# A nanobody against the lambda side tail fibre

The target was side tail fibre repeat 2 of bacteriophage lambda Stf.

Target sequence: MPTNYKVLGQSNPAATTATTLYTVPSATQAVVSTIVIANLTSTSATFRIAVRVAGATLANSQYVAYDITVGASDSTALTLGVTLGATDVITVYASTANLTFTAFGSEIS

Starting nanobody, numbered sequentially along the chain like the target: EVQLVESGGGVVQPGGSLRLSCVASRIDVSLSVMAWYRQTPGNQRDWLATIAFLDYQIYADSVKGRFTVSRDNAKNTVYLQMNSLRPEDTALYYCRDLLLQYWGQGTLVTVSS

Computed backbone of the complex, before any changes:
Amino acid sequence: MPTNYKVLGQSNPAATTATTLYTVPSATQAVVSTIVIANLTSTSATFRIAVRVAGATLANSQYVAYDITVGASDSTALTLGVTLGATDVITVYASTANLTFTAFGSEIS
Amino acid sequence: EVQLVESGGGVVQPGGSLRLSCVASRIDVSLSVMAWYRQTPGNQRDWLATIAFLDYQIYADSVKGRFTVSRDNAKNTVYLQMNSLRPEDTALYYCRDLLLQYWGQGTLVTVSS
């Protein structure tokens, strides 16, 4: 059976700190279907999500979300469908330390 | 069209428990990301808990340890178990589909001395 749908990565980054959410393993392709973002507290915050091909140094061309708001005490889910090759990296950033990111998807090796 | 119908609200004394239900139609809760919110008059809706794929659960700090989100896929229903209720938990409680952006109509919980 080809299905290996799972949590690909989880992160609660420190404020204003670009942090790896998920790195695609060697000899693996991945589809990131959904990222759930939760704001655990009553302070509004913003987030960024970057797709870094082969883990290349973070650059503006990589962002798929940039300073998007999650309101105080709120949760959102992004439906993506991003196909990734081996060593590609999903990087997240939050304006506060109170956002969590959970990536769901499949790996094919 | 999608409908989310909450029930199970009521009046309860401090320290009590309630279980809220959210019955969904025309969507499959097992294939979506479902959440519970609450609202007091004059305030925004506050997120409480999310149940995502693989029954992954996320809680707001204010309710962690007291509230539990769950679902029964056979009944297409999402639950919120609320324990150790306090007067500040008095609110209108909503379920929400985070992928389709649908809200229920709400069920009132009153925690009164």
């Amino acid at each position: 059976m080809p299905t290996n749908y799972k949590v690909l990565g989880q992160s609660n980054p420190a404020a204003t700190t670009a942090t790896t959410l998920y790195t695609v393993p060697s000899a693996t392709q991945a589809v990131v279907s959904t990222i759930v973002i939760a704001n655990l507290t009553s302070t509004s915050a913003t987030f960024r999500i970057a797709v870094r091909v082969a883990g290349a140094t973070l650059a503006n061309s990589q962002y798929v979300a940039y300073d998007i708001t999650v309101g105080a005490s709120d949760s959102t889910a992004l439906t993506l469908g991003v196909t990734l090759g081996a060593t590609d990296v999903i990087t997240v950033y939050a304006s506060t330390a109170n956002l969590t990111f959970t990536a769901f998807g499949s790996e094919i090796s | 069209e999608v409908q989310l119908v909450e029930s199970g609200g009521g009046v309860v004394q401090p320290g009590g428990s309630l279980r809220l239900s959210c019955v969904a139609s025309r969507i499959d809760v097992s294939l979506s990301v479902m959440a519970w919110y609450r609202q007091t008059p004059g305030n925004q809706r506050d997120w409480l808990a999310t149940i995502a794929f693989l029954d992954y659960q996320i809680y707001a700090d204010s309710v962690k340890g007291r509230f539990t989100v769950s679902r029964d896929n056979a009944k297409n229903t999402v639950y919120l178990q609320m324990n150790s209720l306090r007067p500040e938990d008095t609110a209108l409680y909503y379920c929400r589909d985070l992928l389709l952006q649908y809200w229920g109509q709400g069920t009132l919980v009153t925690v009164s001395s």

All structures and outcomes here were computer predictions, untested by experiment.

## Where CDR2 and CDR3 met the target

F53V/Y59V/L98M in the binder, compared with the starting baseline, produced far looser predicted binding. In CDR2, Phe53 had rested against the target's Tyr5, Thr34 and Phe104, while Tyr59 only grazed Leu40. Leu98 in CDR3 had lain against target Ser75. The new complex could not be modelled reliably. Losing an aromatic ring between two target aromatics was a plausible cost, but the changes could not be separated.

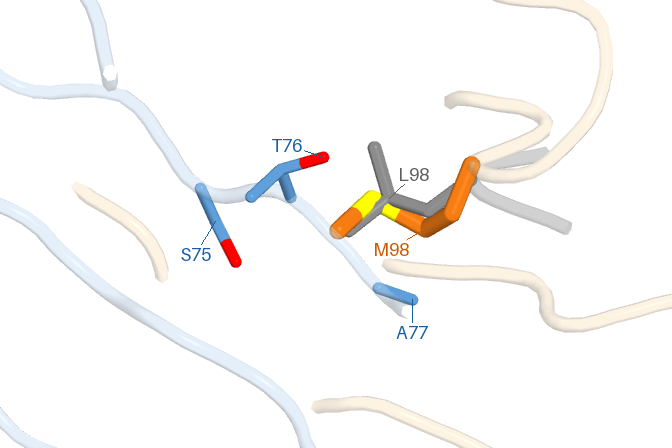
L98M near target Ser75, Thr76 and Ala77, with the old side chain gray, the new one orange and target residues blue. Here and below, any dashes link polar atoms that lie close in one sampled model; the description keeps to bonds found in a majority of the models.

With L98Q, the binder was predicted to grip the target about the same. Glutamine replaced leucine's nonpolar contact with hydrogen bonds to target Ser75, including its backbone, but binder Thr50 lost its own hydrogen bond to that serine. The gain and loss may have cancelled, and the baseline stayed.

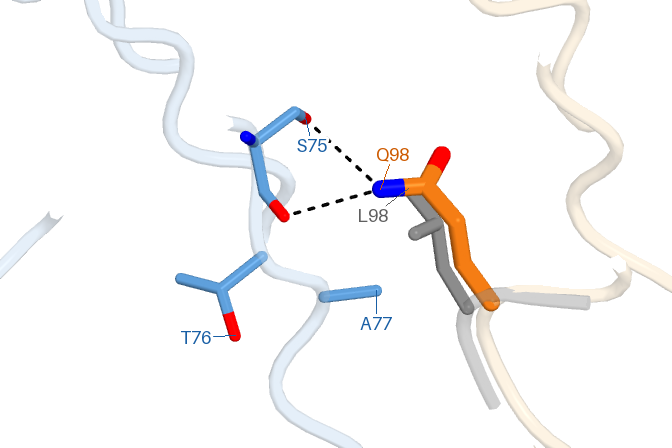
L98Q beside target Ser75, Thr76 and Ala77.

The next design modelled L99I, which appeared to leave binding unaffected. Leu99 in CDR3 had sat against target Ala77, whereas isoleucine only brushed Ala77 and Thr79. The exact shape of this hydrophobic side chain seemed to matter little, and leucine was kept.

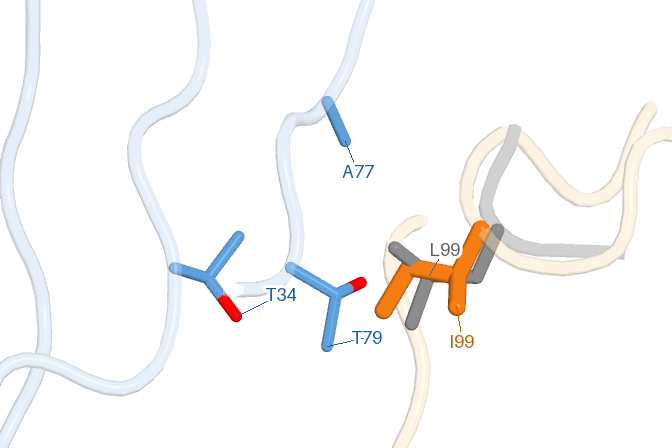
L99I near target Thr34, Ala77 and Thr79.

Predictions for L54N/Y59H/L98D suggested poorer binding. Leu54 in CDR2 had leaned on the target's Tyr5 and Lys6, but the binder now docked differently, with Asn54 hydrogen-bonded to target Asn12. His59 found no steady partner, and Asp98 made a backbone hydrogen bond with target Ser75. These new polar contacts apparently did not compensate for leaving the original arrangement.

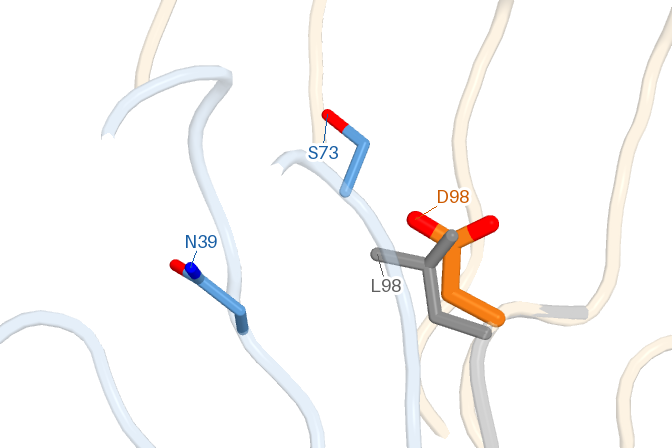
L98D with target Asn39 and Ser73, the old binder overlaid on the new pose.

## The patch around target Tyr5 and Phe104

F53W, set against the baseline, produced tighter predicted binding. Tryptophan kept phenylalanine's contacts with the target's Tyr5, Thr34 and Phe104 and also reached Met1. Its larger ring probably covered this partly aromatic patch more fully.

The effects spread beyond that position. Binder Tyr56 gained contact with target Val36, and binder Ile58 settled against Ala38 and Leu40. Meanwhile, binder Gln44 lost its hydrogen bond to the target's Ala72 backbone, Tyr56 lost its bond to Gln10, and Ala52 eased away from Phe104. Trading hydrogen bonds for nonpolar contact seemed worthwhile here, and this design became the baseline.

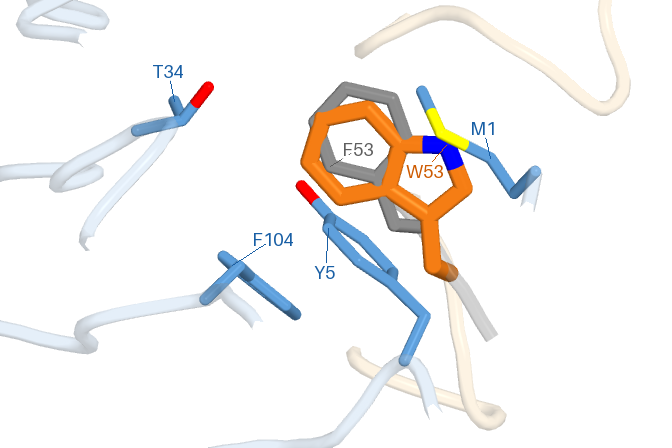
F53W among target Met1, Tyr5, Thr34 and Phe104.

With A52Q/L54F/Y56K, the binder was expected to grip far worse, and no dependable complex emerged. All these changes lay in CDR2. Ala52 had skimmed target Phe104, Leu54 had met Tyr5 and Lys6, and Tyr56 had covered Val36, Thr102 and Phe104. Replacing that ring with a charged lysine may have hurt, as may the extra bulk on both sides of Trp53.

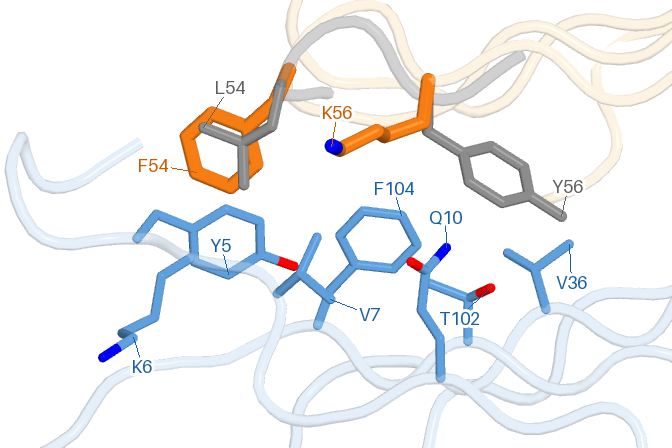
Y56K and L54F overlaid on the earlier pose, near target Tyr5, Lys6, Val36, Thr102 and Phe104.

## Around target Ser75 and Leu40

L98Q was modelled again, now alongside Trp53, and appeared to impair binding severely. Leu98 still lay against target Ser75 in this baseline, but the glutamine version could not be placed with confidence. The contacts did not explain why a previously neutral change now cost so much. Tolerance in one background was no guarantee in another.

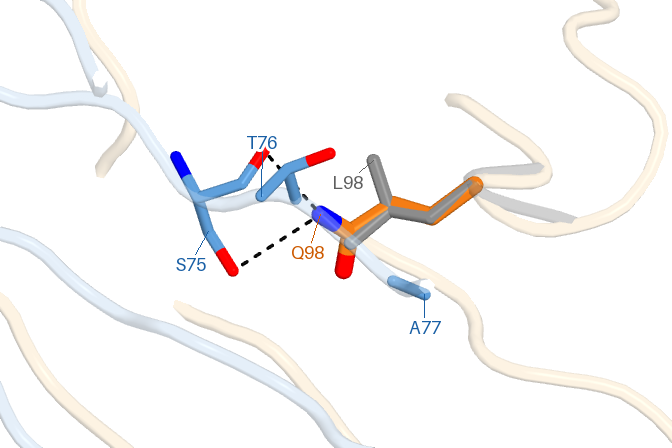
L98Q with target Ser75, Thr76 and Ala77.

Evaluating L54W/Y56F/I58L suggested much poorer predicted binding, with no trustworthy placement. The replaced CDR2 residues had spanned the target from Tyr5 and Lys6, across Phe104, to Ala38, Leu40 and Thr100, where Ile58 sat. Tryptophan added bulk, phenylalanine removed a hydroxyl and leucine moved a branch point. Keeping the side chains hydrophobic was evidently not enough, though no single culprit could be named.

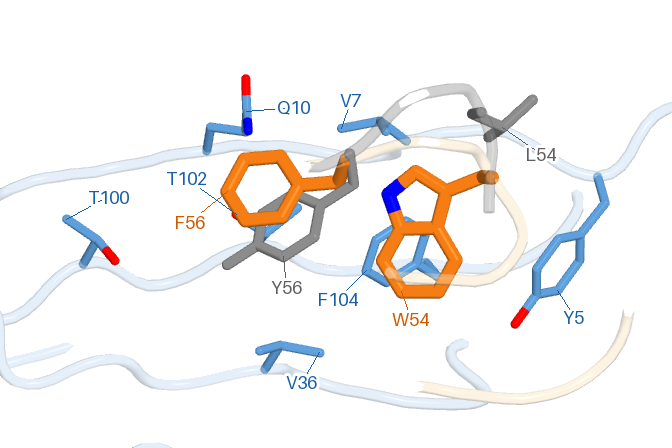
L54W and Y56F overlaid on the earlier pose, near target Tyr5, Val36, Thr102 and Phe104.

L98G produced far looser predicted binding than the baseline, leaving the binder's position uncertain. Glycine removed the side chain that had met target Ser75, and it also allows more backbone freedom. Either lost contact or a floppier CDR3 could have been responsible.

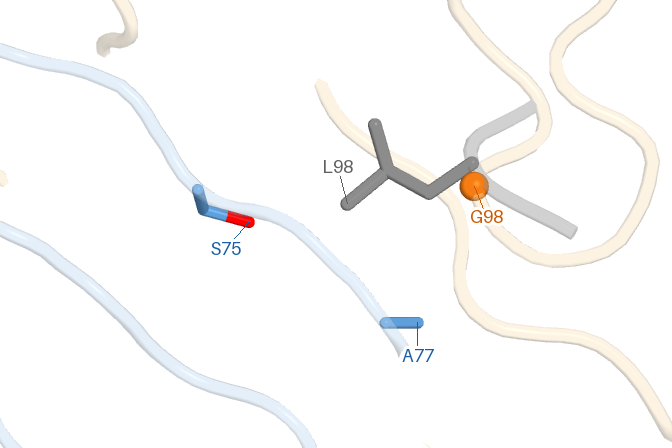
L98G near target Ser75 and Ala77.

With I58T, the binder was predicted to hold the target far worse, and the model settled on no reliable arrangement. Threonine branches at the same carbon as isoleucine but is smaller and carries a hydroxyl. Because this change came alone, it supported the inference that target Ala38, Leu40 and Thr100 suited a larger, nonpolar partner.

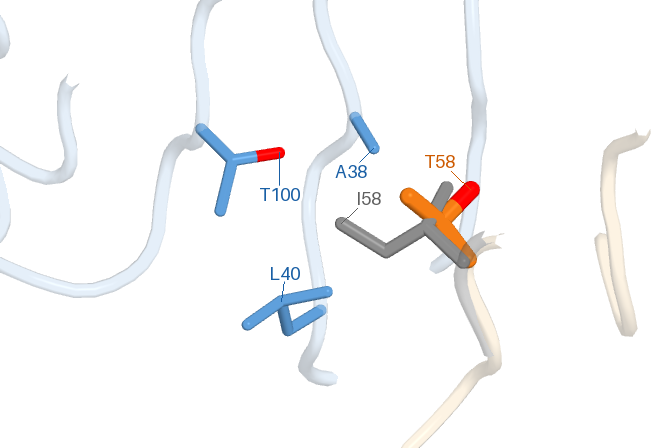
I58T overlaid on the earlier pose, beside target Ala38, Leu40 and Thr100.

Modelled next was T50Y/Y59T/L99H, which appeared to weaken binding greatly and gave no credible complex. Binder Thr50 had hydrogen-bonded to target Ser75, Tyr59 had grazed Leu40, and Leu99 had only skimmed Thr34, Ala77 and Thr79. A tyrosine ring might not have fitted in threonine's space, although the other changes could also have contributed.

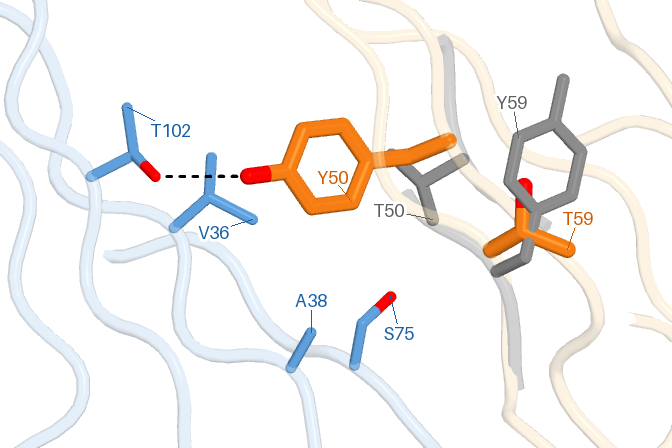
T50Y and Y59T near target Val36, Ala38, Ser75 and Thr102.

## Across the CDR loops

Calculations for L31D/I58L/L99F suggested much poorer binding, without a clear docking position. Leu31 in CDR1 had touched target Met1, and aspartate put a charge in its place. Phenylalanine enlarged position 99, where contact had been light. Like the earlier design containing I58L, this one fared badly, hinting that isoleucine's shape mattered against target Ala38 and Leu40, but that change was never tested alone.

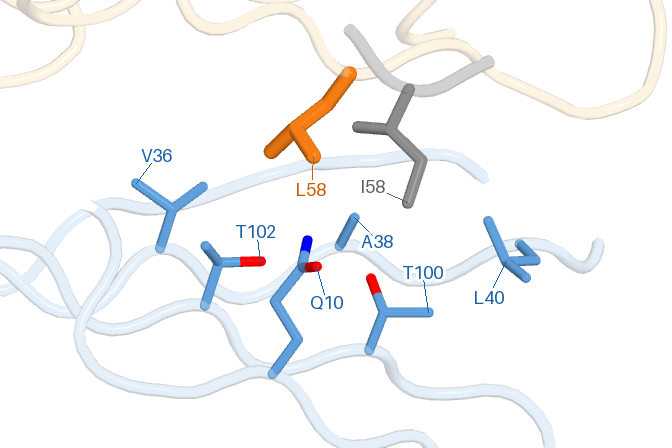
I58L near target Ala38, Leu40 and Thr100.

Y56F/L98I/L99D, compared with the baseline, gave far looser predicted binding and no dependable structure. Phenylalanine preserved the ring that had faced target Val36, Thr102 and Phe104. In CDR3, isoleucine reshaped the side chain beside target Ser75, while aspartate brought a charge near the uncharged Thr34, Ala77 and Thr79. The CDR3 changes were plausible causes, though neither was isolated.

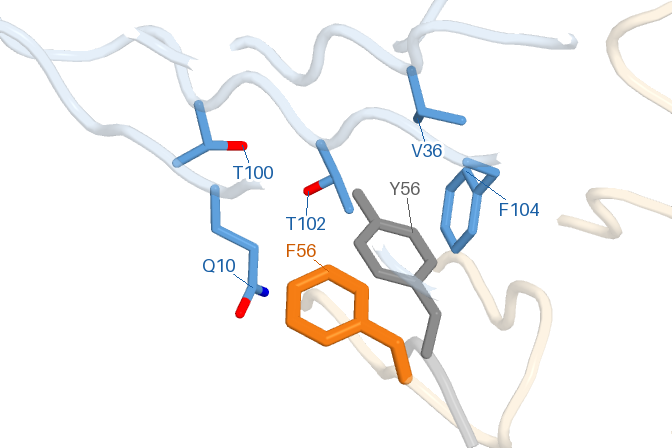
Y56F near target Val36, Thr102 and Phe104.

With L54S/Y59A/R96K, the binder was expected to grip worse, and it docked differently. Ser54 left the target's Tyr5 and Lys6 and only brushed Asn12, Leu40 and Thr100. Neither Ala59 nor Lys96 held a steady contact. Arg96 in CDR3 had formed a salt bridge with target Asp74 in the starting design, but only grazed Asp74 and Ser75 in this baseline, so a broken salt bridge was an unlikely explanation.

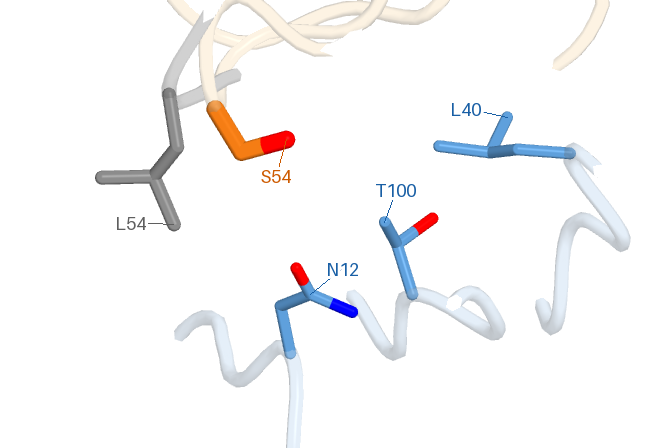
L54S near target Asn12, Leu40 and Thr100, the old binder overlaid on the new pose.

The model of L54V/I58T/L98M appeared to show impaired binding, again in an altered orientation. Val54 lay against target Asn12 instead of Tyr5 and Lys6. Thr58 touched target Leu40 and hydrogen-bonded to its backbone, while Met98 met Asp74 and Ser75 and made a backbone hydrogen bond with the serine. As with asparagine and serine, a shorter or more polar residue at position 54 accompanied a shift toward Asn12, though always alongside other changes.

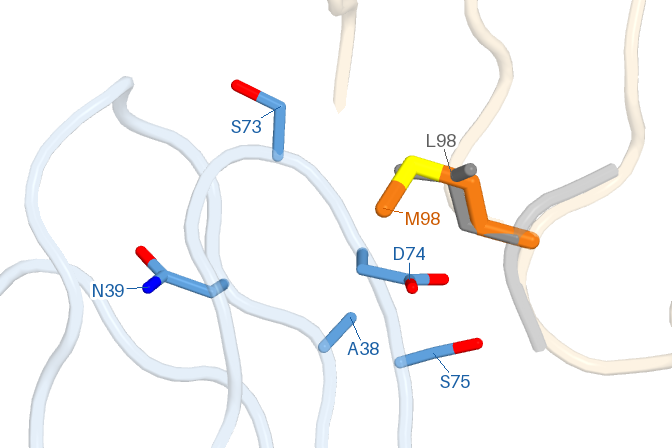
L98M near target Ser73, Asp74 and Ser75, the old binder overlaid on the new pose.

Assessing V33I/L54V/R96L suggested far poorer predicted binding, with the complex left unresolved. Val33 in CDR1 had rested on target Val36, where isoleucine might have been crowded. Valine shortened the side chain facing target Tyr5 and Lys6, and leucine removed a positive charge near Asp74. Any of these could have mattered.

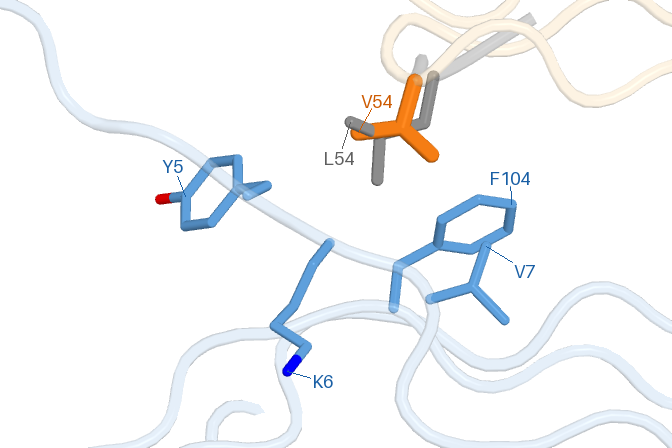
L54V near target Tyr5, Lys6 and Phe104.

L31D/L54Q/Y56F produced tighter predicted binding than the baseline and replaced it. Asp31 exchanged leucine's contact with target Met1 for close contact and a hydrogen bond with Thr3. Gln54 gave up target Tyr5 but stayed against Lys6, perhaps because it had the reach that shorter replacements lacked. Phe56 kept target Thr102 and Phe104 while losing Val36.

Elsewhere, binder Gln44 regained its hydrogen bond to the target's Ala72 backbone and Ala52 returned to Phe104, while Thr50 lost its bond to Ser75. No single change could claim the gain. L31D and Y56F had both appeared in much weaker predictions, which showed the risk of blaming every member of a combination.

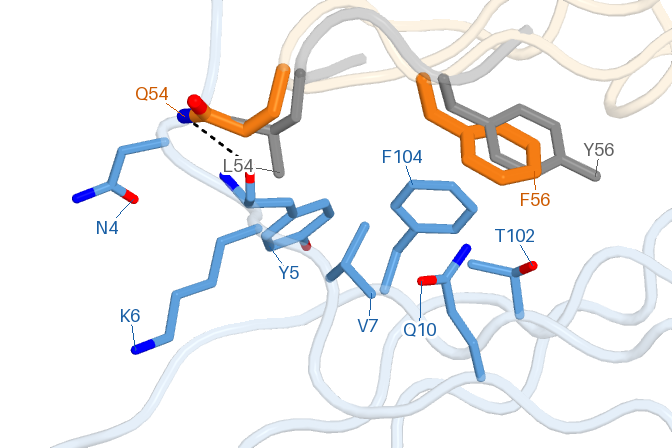
Y56F and L54Q near target Tyr5, Lys6, Thr102 and Phe104.

## The whole interface

The best design carried L31D/F53W/L54Q/Y56F. It had a confidently modelled interface and was predicted to bind far better than the starting nanobody.

Final sequence: EVQLVESGGGVVQPGGSLRLSCVASRIDVSDSVMAWYRQTPGNQRDWLATIAWQDFQIYADSVKGRFTVSRDNAKNTVYLQMNSLRPEDTALYYCRDLLLQYWGQGTLVTVSS

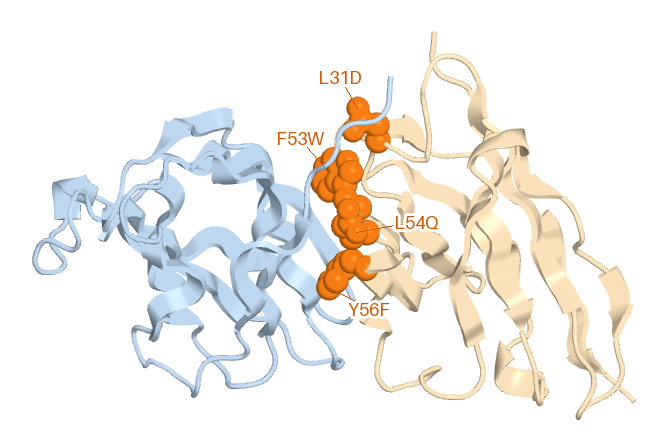
The final complex, with the target pale blue, the binder pale orange and the side chains that differ from the start as orange spheres.

The predictions favored aromatic and nonpolar cover over the target's strands. The clearest preferences were a large aromatic, Trp53, against target Tyr5, Thr34 and Phe104, and the branched, hydrophobic Ile58 against Ala38, Leu40 and Thr100. A ring at binder position 56 covered Thr102 and Phe104 without needing a hydroxyl, while the small Ala52 and Val33 met Phe104 and Val36. Leucine remained the safest choice at position 98, beside target Ser75. Polar side chains were accommodated near the target's N-terminus, with Asp31 at Thr3 and Gln54 at Lys6.

The framework also carried much of the modelled interface. Binder Trp47 lay across target Ala38, Leu40, Asp74 and Ser75 and paired its backbone with Ser73, which Asp46 also touched. Tyr37 hydrogen-bonded to Asp74 and the Ser75 backbone, Gln44 to the Ala72 backbone, and Asp61 through its own backbone to that of Leu40. These binder residues were never varied, so their importance was inferred from contacts alone.

The predictions argued against threonine at binder position 58 and against glycine or, alongside Trp53, glutamine at 98. Less certainly, since they appeared only in combinations, they disfavored shrinking position 53, placing short side chains or bulky rings at 54, and putting a charge at 56 or 99. New hydrogen bonds did not rescue designs that shifted away from the original binding arrangement.